Nanobody substitutions at the catalytic chain of ferredoxin-thioredoxin reductase

Target, the catalytic chain of Synechocystis sp. ferredoxin-thioredoxin reductase: MTSSDTQNNKTLAAMKNFAEQYAKRTDTYFCSDLSVTAVVIEGLARHKEELGSPLCPCRHYEDKEAEVKNTFWNCPCVPMRERKECHCMLFLTPDNDFAGDAQDIPMETLEEVKASMA

Starting nanobody (VHH): QVQLQESGGGLVQPGGSLRLSCAASGFTFRYSIMSWVRQAPGEGREWVSSILMNGRLTYYADSVKGRFTIARDNVKNTLYLLMDSLKSDDTAVYYCARNLYGIDNIDSWGQGTQVTVSS

Predicted complex (target, then binder):
Amino acid sequence: MTSSDTQNNKTLAAMKNFAEQYAKRTDTYFCSDLSVTAVVIEGLARHKEELGSPLCPCRHYEDKEAEVKNTFWNCPCVPMRERKECHCMLFLTPDNDFAGDAQDIPMETLEEVKASMA
Amino acid sequence: QVQLQESGGGLVQPGGSLRLSCAASGFTFRYSIMSWVRQAPGEGREWVSSILMNGRLTYYADSVKGRFTIARDNVKNTLYLLMDSLKSDDTAVYYCARNLYGIDNIDSWGQGTQVTVSS
């Protein structure tokens, strides 16, 4: 166990577990298209590796380091914590037209999407 | 390999409209966040707009908000930018871009298409 791929997979698994637990705790659901869910979780994992925090991947930032320190958009972001408002469509309330019925995503699905992005 | 081919640019008068297209191949289009960026003469690249994988969440730079519309067709693997109320400041080469894992993380873009707004 000595490669960046091994460390990245640990972070990806951690972000997957966080997302699944948070969805269950908040009674929210992943998108009906789990490929959206997979890309977002990959983005969180990449930001955690690169920046040390899971800064939301679905926004444009002029200065990511400043935003990490601000914490507002670190997942779960303030809009999500306060209003269940997720701009990545990662955590959706049941009445949201894009919500699926899943709160779990197979690791294999994450690996497939990650490989297709190479 | 990733291939992005823009089209639809041209010369237009202020207040006019254009529709840009980007044909994508060499990757699973529906898994990618896609963006438009532009570069005016003598300037750096400017992010214009991004669209999430299923086309339902869209983001715009303040300079184009309300005038430009980004869209995608995941069946045809095509990204669009509908530009209305064009201004001279919109003159630039417009690039279709693939984001790897976030809106700020572009890993590929095409050759670009020139948009010229002549007053």
């Amino acid at each position: 166990m000595t490669s960046s791929d091994t460390q990245n997979n640990k972070t990806l698994a951690a972000m997957k577990n966080f997302a699944e637990q948070y969805a269950k705790r908040t009674d929210t659901y992943f998108c009906s298209d789990l490929s959206v869910t997979a890309v977002v979780i990959e983005g969180l994992a990449r930001h955690k590796e690169e920046l040390g925090s899971p800064l939301c991947p679905c926004r444009h930032y002029e200065d990511k380091e400043a935003e990490v320190k601000n914490t507002f958009w670190n997942c779960p972001c303030v809009p999500m914590r306060e209003r269940k408002e997720c701009h990545c469509m990662l955590f959706l309330t049941p009445d949201n037209d894009f919500a699926g019925d899943a709160q779990d995503i197979p690791m294999e699905t994450l690996e497939e999407v990650k490989a297709s992005m190479a | 390999q990733v291939q992005l081919q823009e089209s639809g640019g041209g010369l237009v008068q202020p207040g006019g409209s254009l529709r840009l297209s980007c044909a994508a191949s060499g990757f699973t289009f529906r898994y990618s966040i896609m963006s438009w960026v532009r570069q005016a003469p003598g300037e750096g690249r400017e992010w214009v707009s991004s669209i999430l994988m299923n086309g339902r969440l869209t983001y715009y730079a303040d300079s184009v908000k309300g005038r430009f519309t980004i869209a995608r067709d995941n069946v045809k693997n095509t990204l669009y930018l509908l530009m209305d109320s064009l201004k001279s400041d919109d003159t630039a080469v417009y690039y279709c871009a693939r984001n790897l894992y976030g809106i700020d993380n572009i890993d590929s873009w095409g050759q670009g298409t020139q948009v010229t707004v002549s007053s």

The target site includes a hydrophobic patch (Val36, Met89, Phe98), loops with accessible backbone (Pro57 to His60, and His87), a polar helix face (Arg46, His47, Glu50) and the C-terminal end around Met117. The binder's CDR2 covers the patch and adjoining loops, CDR3 reaches the helix face and Pro57 loop, and Tyr31 of CDR1 lies against target Ser35, Val113 and Ser116. Numbering is sequential along each chain and follows no antibody scheme. All structures and effects on binding described here are computed predictions, not measurements.

Round 1. With N54L+L100R, the modelled interaction gets stronger, and both substitutions are kept. In CDR2, Asn54 only grazes the hydrophobic patch, whereas Leu54 rests on target Val36 and Phe98. In CDR3, Arg100 meets target Met117 as leucine did, while binder Tyr101 loses its hydrogen bond to target Glu50. Burial of nonpolar surface plausibly helps, although neither substitution is isolated here.

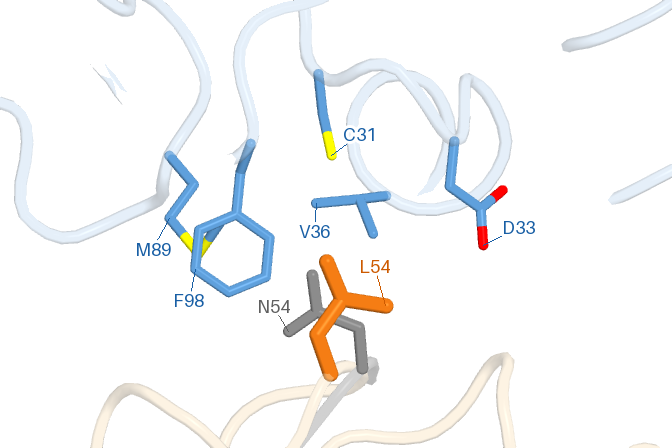
N54L near target Val36, Met89 and Phe98, with the old side chain gray, the new one orange and target residues blue. Throughout, dashed lines are the polar contacts of just the one model drawn; a bond that most other predictions lack is treated as absent in the text.

Round 2. R30S+L52W is expected to reduce affinity and is dropped. Neither residue at CDR1 position 30 contacts the target consistently. In CDR2, Trp52 keeps leucine's contact with target Cys88 and adds Cys58 and Met89, but binder Met53 and Leu54 lose target Val39 and Val36, respectively. The bulky indole may be lifting its neighbours off the helix.

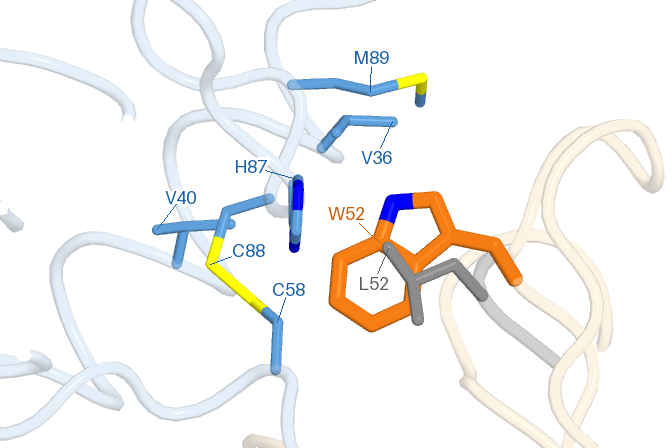
L52W among target Cys58, His87, Cys88 and Met89.

Round 3. The reversion R100L leaves predicted affinity about the same, so Arg100 stays. Either side chain lies against target Met117, and with leucine, binder Tyr101 recovers its hydrogen bond to target Glu50. Since undoing this substitution makes little difference, N54L is the likely source of the gain in round 1.

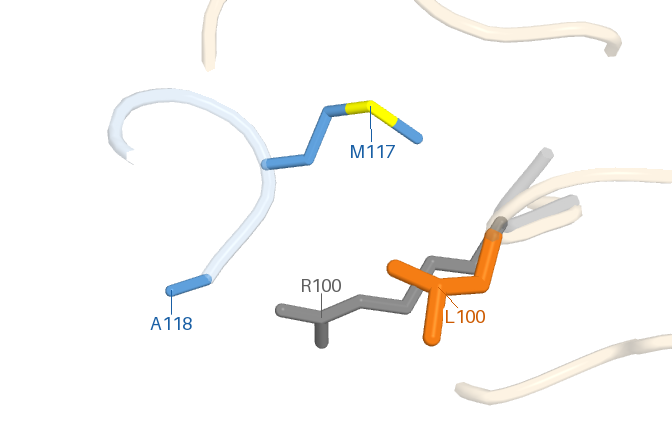
R100L beside target Met117 and Ala118.

Round 4. L54N+N99S weakens the modelled interaction and is discarded. Asn54 touches target Met89 and Phe98 but gives up Val36, and CDR3 position 99 loses its marginal contact with target Met117. The binder also shifts, moving its Tyr31 from target Ser35, Val113 and Ser116 to Asp33 and Val36. This fits a preference for a nonpolar residue at 54, though N99S may contribute.

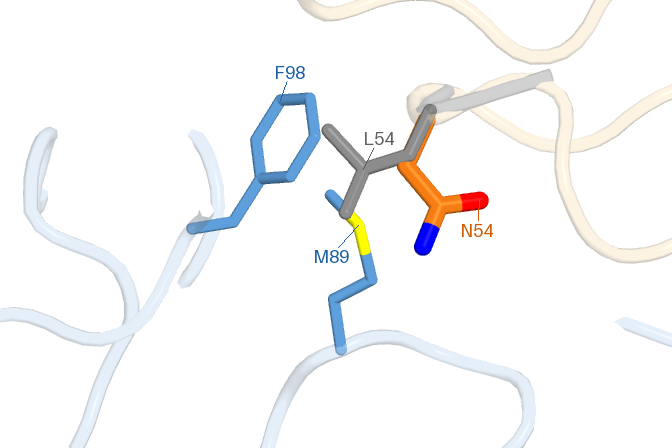
L54N near target Met89 and Phe98, with the old binder superposed on the new pose.

Round 5. R56L+G102R is expected to enhance affinity, and both join the best design so far. In CDR2, Leu56 extends arginine's contact with target Phe98 to Val36 and Met89. In CDR3, where Gly102 hardly reaches target Pro57, Arg102 runs along Gly43, Arg46, His47 and Pro57 and forms a salt bridge with Glu50. The added packing and charge pairing may outweigh repulsion from nearby target Arg46 and Lys64, but this round does not separate the substitutions.

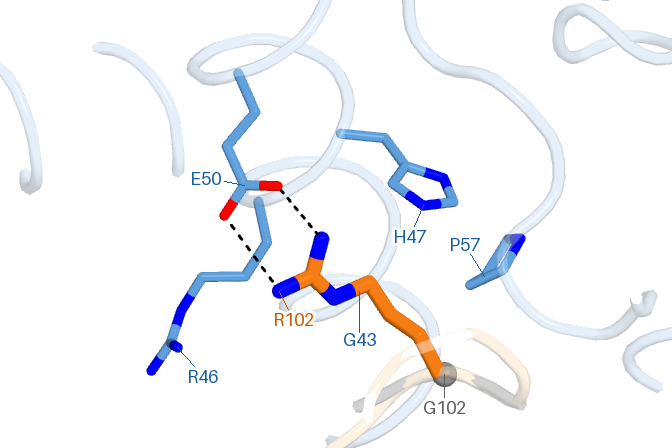
G102R with target Gly43, Arg46, His47, Glu50 and Pro57.

Round 6. Under Y59E+R102M, the modelled interaction probably gets weaker, and the pair is not kept. In CDR2, Tyr59 hydrogen-bonds to the backbone of target His87, whereas Glu59 bonds to that of His60 and pairs with target Arg59. Binder Met102 retains arginine's packing and removes the repulsion, but cannot form the salt bridge to target Glu50. One ion pair thus replaces another with no apparent benefit.

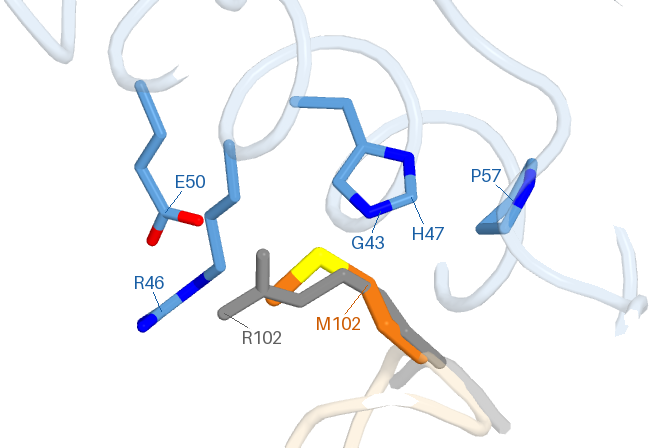
R102M against target Arg46, His47, Glu50 and Pro57.

Round 7. L57N+R102M makes little difference to predicted affinity and is not carried forward. In CDR2, Leu57 sits against target His87 and Met89, which Asn57 scarcely reaches. Binder Met102 again lacks the salt bridge to target Glu50. Elsewhere, binder Arg30 gains a salt bridge with target Asp33 and a hydrogen bond to Ser35, which may offset these losses.

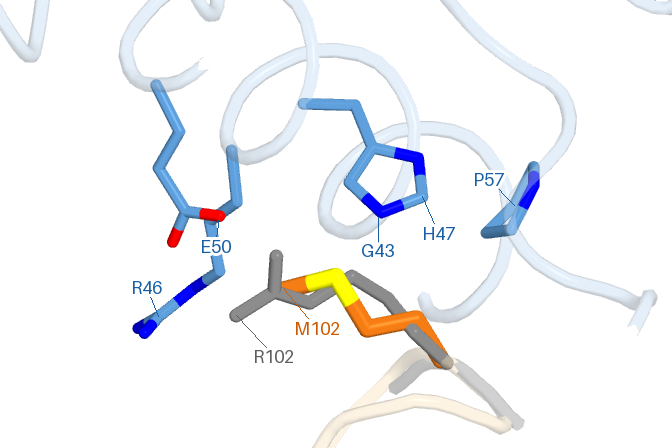
R102M near target Gly43, Arg46, His47 and Glu50.

Round 8. L57N alone is expected to reduce affinity sharply and is rejected. The binder adopts a different pose, with its Asn57 against target Asp33 instead of His87 and Met89. In this background, leucine's nonpolar packing appears to help hold CDR2 in place.

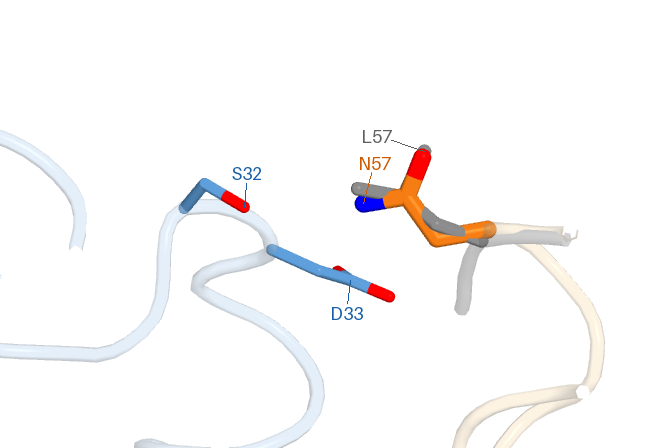
L57N near target Ser32 and Asp33, with the old binder superposed on the new pose.

Round 9. With R102M alone, the modelled interaction gets much weaker, so Arg102 remains. Methionine covers the same target residues, Gly43, Arg46, His47 and Pro57, which points to the missing Glu50 salt bridge as a cost in this background. Binder Asp104 also moves its hydrogen bond from target His47 to His60. The contacts do not fully explain why L57N and R102M are each so damaging yet neutral together.

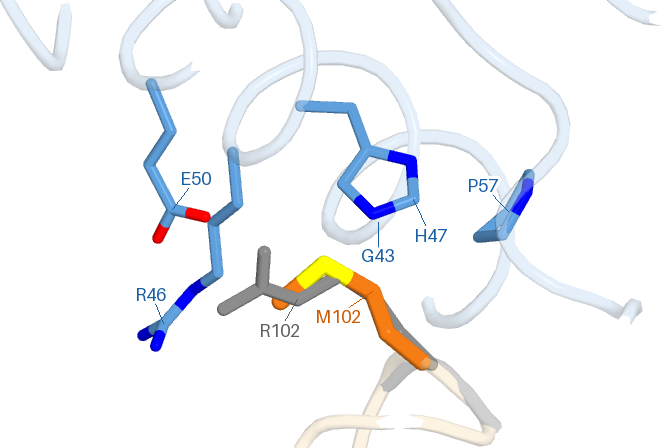
R102M alongside target His47, Glu50 and Pro57.

Round 10. Predicted affinity is essentially unchanged by the reversion L56R, and Leu56 is retained. Arginine keeps target Phe98 but loses Val36 and Met89, while binder Arg30 engages target Asp33 and Ser35. Leucine's wider coverage seems dispensable, suggesting that G102R supplies most of the gain in round 5.

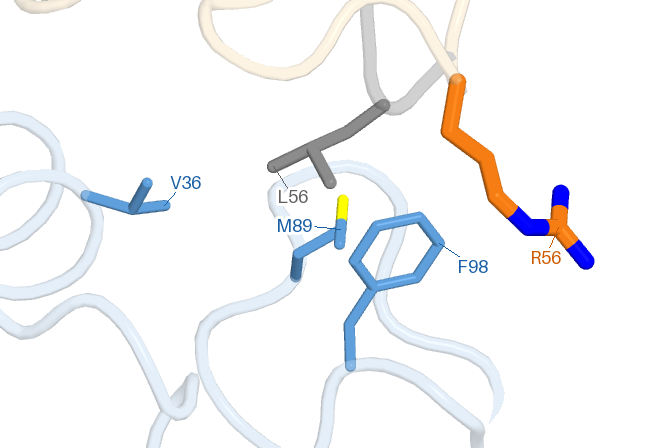
L56R beside target Val36, Met89 and Phe98.

Round 11. R100L+R102G leaves the modelled interaction about as strong as before and is not adopted. Binder Leu100 touches target Met117 without arginine's hydrogen bond to its backbone, and Gly102 gives up the helix packing and the salt bridge to target Glu50. Compensation may come from relieved repulsion near target Arg46 and from new hydrogen bonds linking binder Arg98 and Tyr101 to the target backbone at Met117 and Lys114.

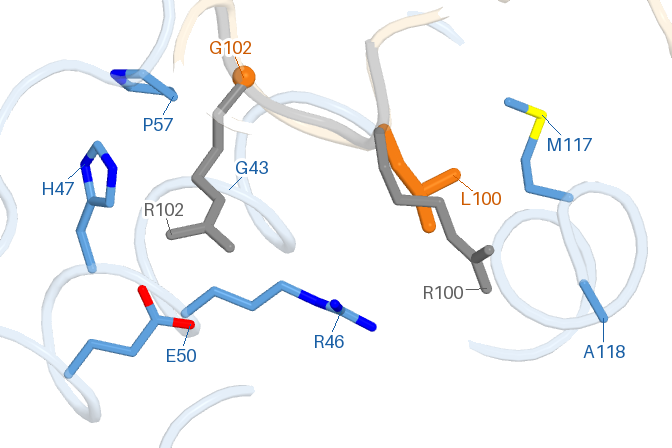
R100L+R102G with target Arg46, Glu50, Pro57 and Met117.

Round 12. L57N+Y59E strengthens the modelled interaction, and both are carried forward. Binder Asn57 trades leucine's packing for a hydrogen bond to the backbone of target His87, the former partner of Tyr59. Binder Glu59 forms a salt bridge with target Arg59 and a hydrogen bond to the His60 backbone. The substitutions appear complementary: asparagine takes over tyrosine's role while glutamate adds a charge pair. That could explain why L57N fares differently here than alone.

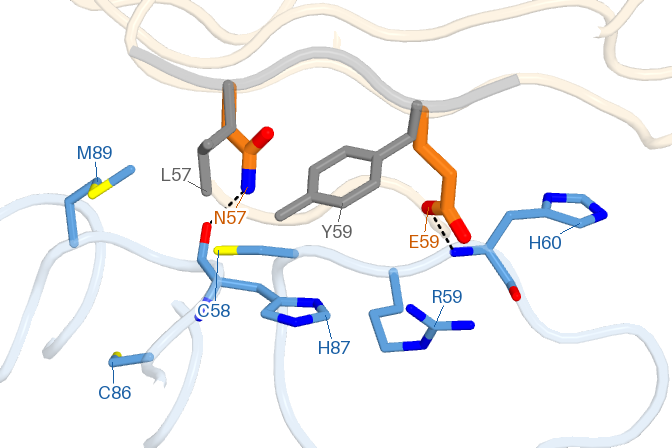
L57N+Y59E among target Arg59, His60, His87 and Met89.

Round 13. No clear change in affinity is expected from L54I+R102V, so the best design so far stands. Binder Ile54 adds target Met89 and Phe98 to leucine's contact with Val36. The short Val102 keeps target His47 and Pro57 and gains Gly43, but loses Arg46 and the Glu50 salt bridge. Better coverage of the patch may balance that loss.

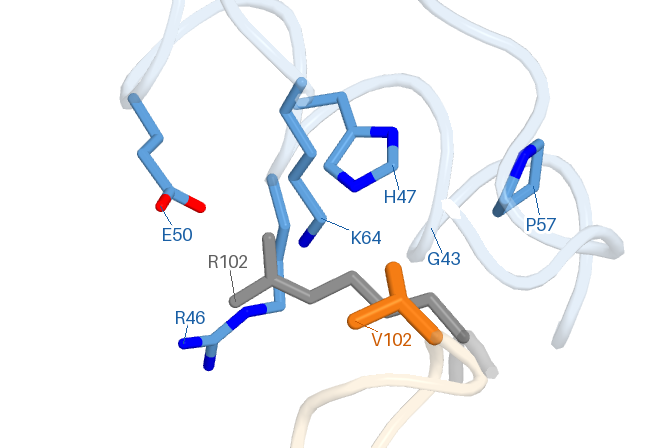
R102V near target Gly43, His47, Glu50 and Pro57.

Round 14. E59Q+D104E makes the modelled interaction far weaker and is dropped. Binder Gln59 still hydrogen-bonds to the target backbone but, being neutral, loses the salt bridge with target Arg59. In CDR3, Glu104 reproduces aspartate's hydrogen bond to target His47 and salt bridge with Lys64. The lost charge at 59 is the more visible explanation, although a cost from the longer side chain at 104 cannot be excluded.

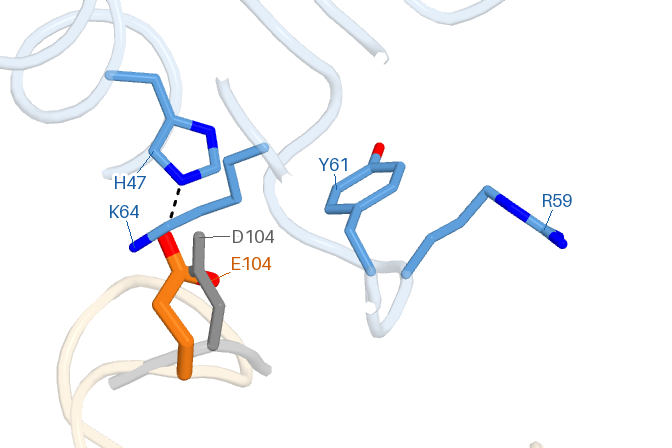
D104E with target His47, Arg59, Tyr61 and Lys64.

Round 15. L56R, now alongside Asn57 and Glu59, is expected to enhance affinity and is kept. Arginine again touches only target Phe98, giving up Val36 and Met89. However, binder Leu54 gains target Phe98, binder Leu52 moves from target Cys88 to His87, and binder Tyr31 moves from target Asp33 to Val113. Given the neutral result in round 10, the benefit probably depends on how the surrounding residues settle.

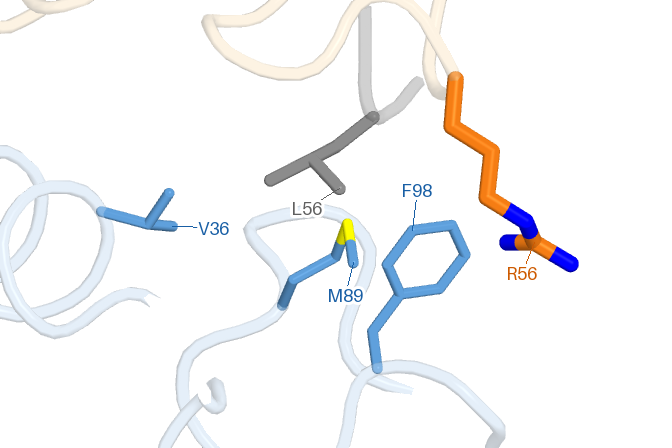
L56R next to target Val36, Met89 and Phe98.

The best design overall carries N54L+L57N+Y59E+L100R+G102R, with a confidently modelled interface and far stronger predicted binding than the start: QVQLQESGGGLVQPGGSLRLSCAASGFTFRYSIMSWVRQAPGEGREWVSSILMLGRNTEYADSVKGRFTIARDNVKNTLYLLMDSLKSDDTAVYYCARNRYRIDNIDSWGQGTQVTVSS

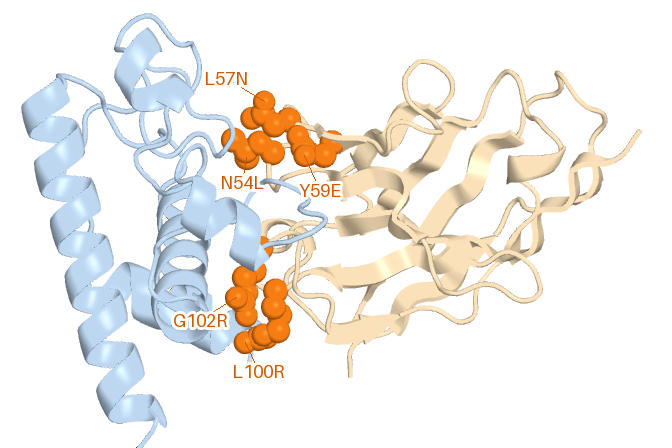
The final complex, with the target pale blue, the binder pale orange and side chains that differ from the start as orange spheres.

Against this target, the predictions favor an aliphatic residue at binder position 54, covering target Val36, Met89 and Phe98. They also favor Asn57 together with an acidic Glu59 facing target Arg59, although in the final model Asn57 rests against target His87 and Met89 without its earlier hydrogen bond. With that pair present, arginine is preferred to leucine at 56.

In CDR3, the predictions favor a long, positive side chain at 102 that reaches target Glu50, though other changes can make up for its absence. Position 100 accepts leucine or arginine. Binder Asp104 pairs with target Lys64, while binder Ile103 forms a backbone hydrogen bond with target Pro57. Binder Tyr31, Trp47, Met53 and Tyr101 supply further packing but, like Ile103, are never varied.

The changes the predictions disfavor are L57N or R102M alone, and the tested combinations that put a bulky ring at 52, a polar amide at 54, or glutamine at 59 with glutamate at 104. Because one substitution can have different effects in different backgrounds, each is best reassessed as its neighbours change.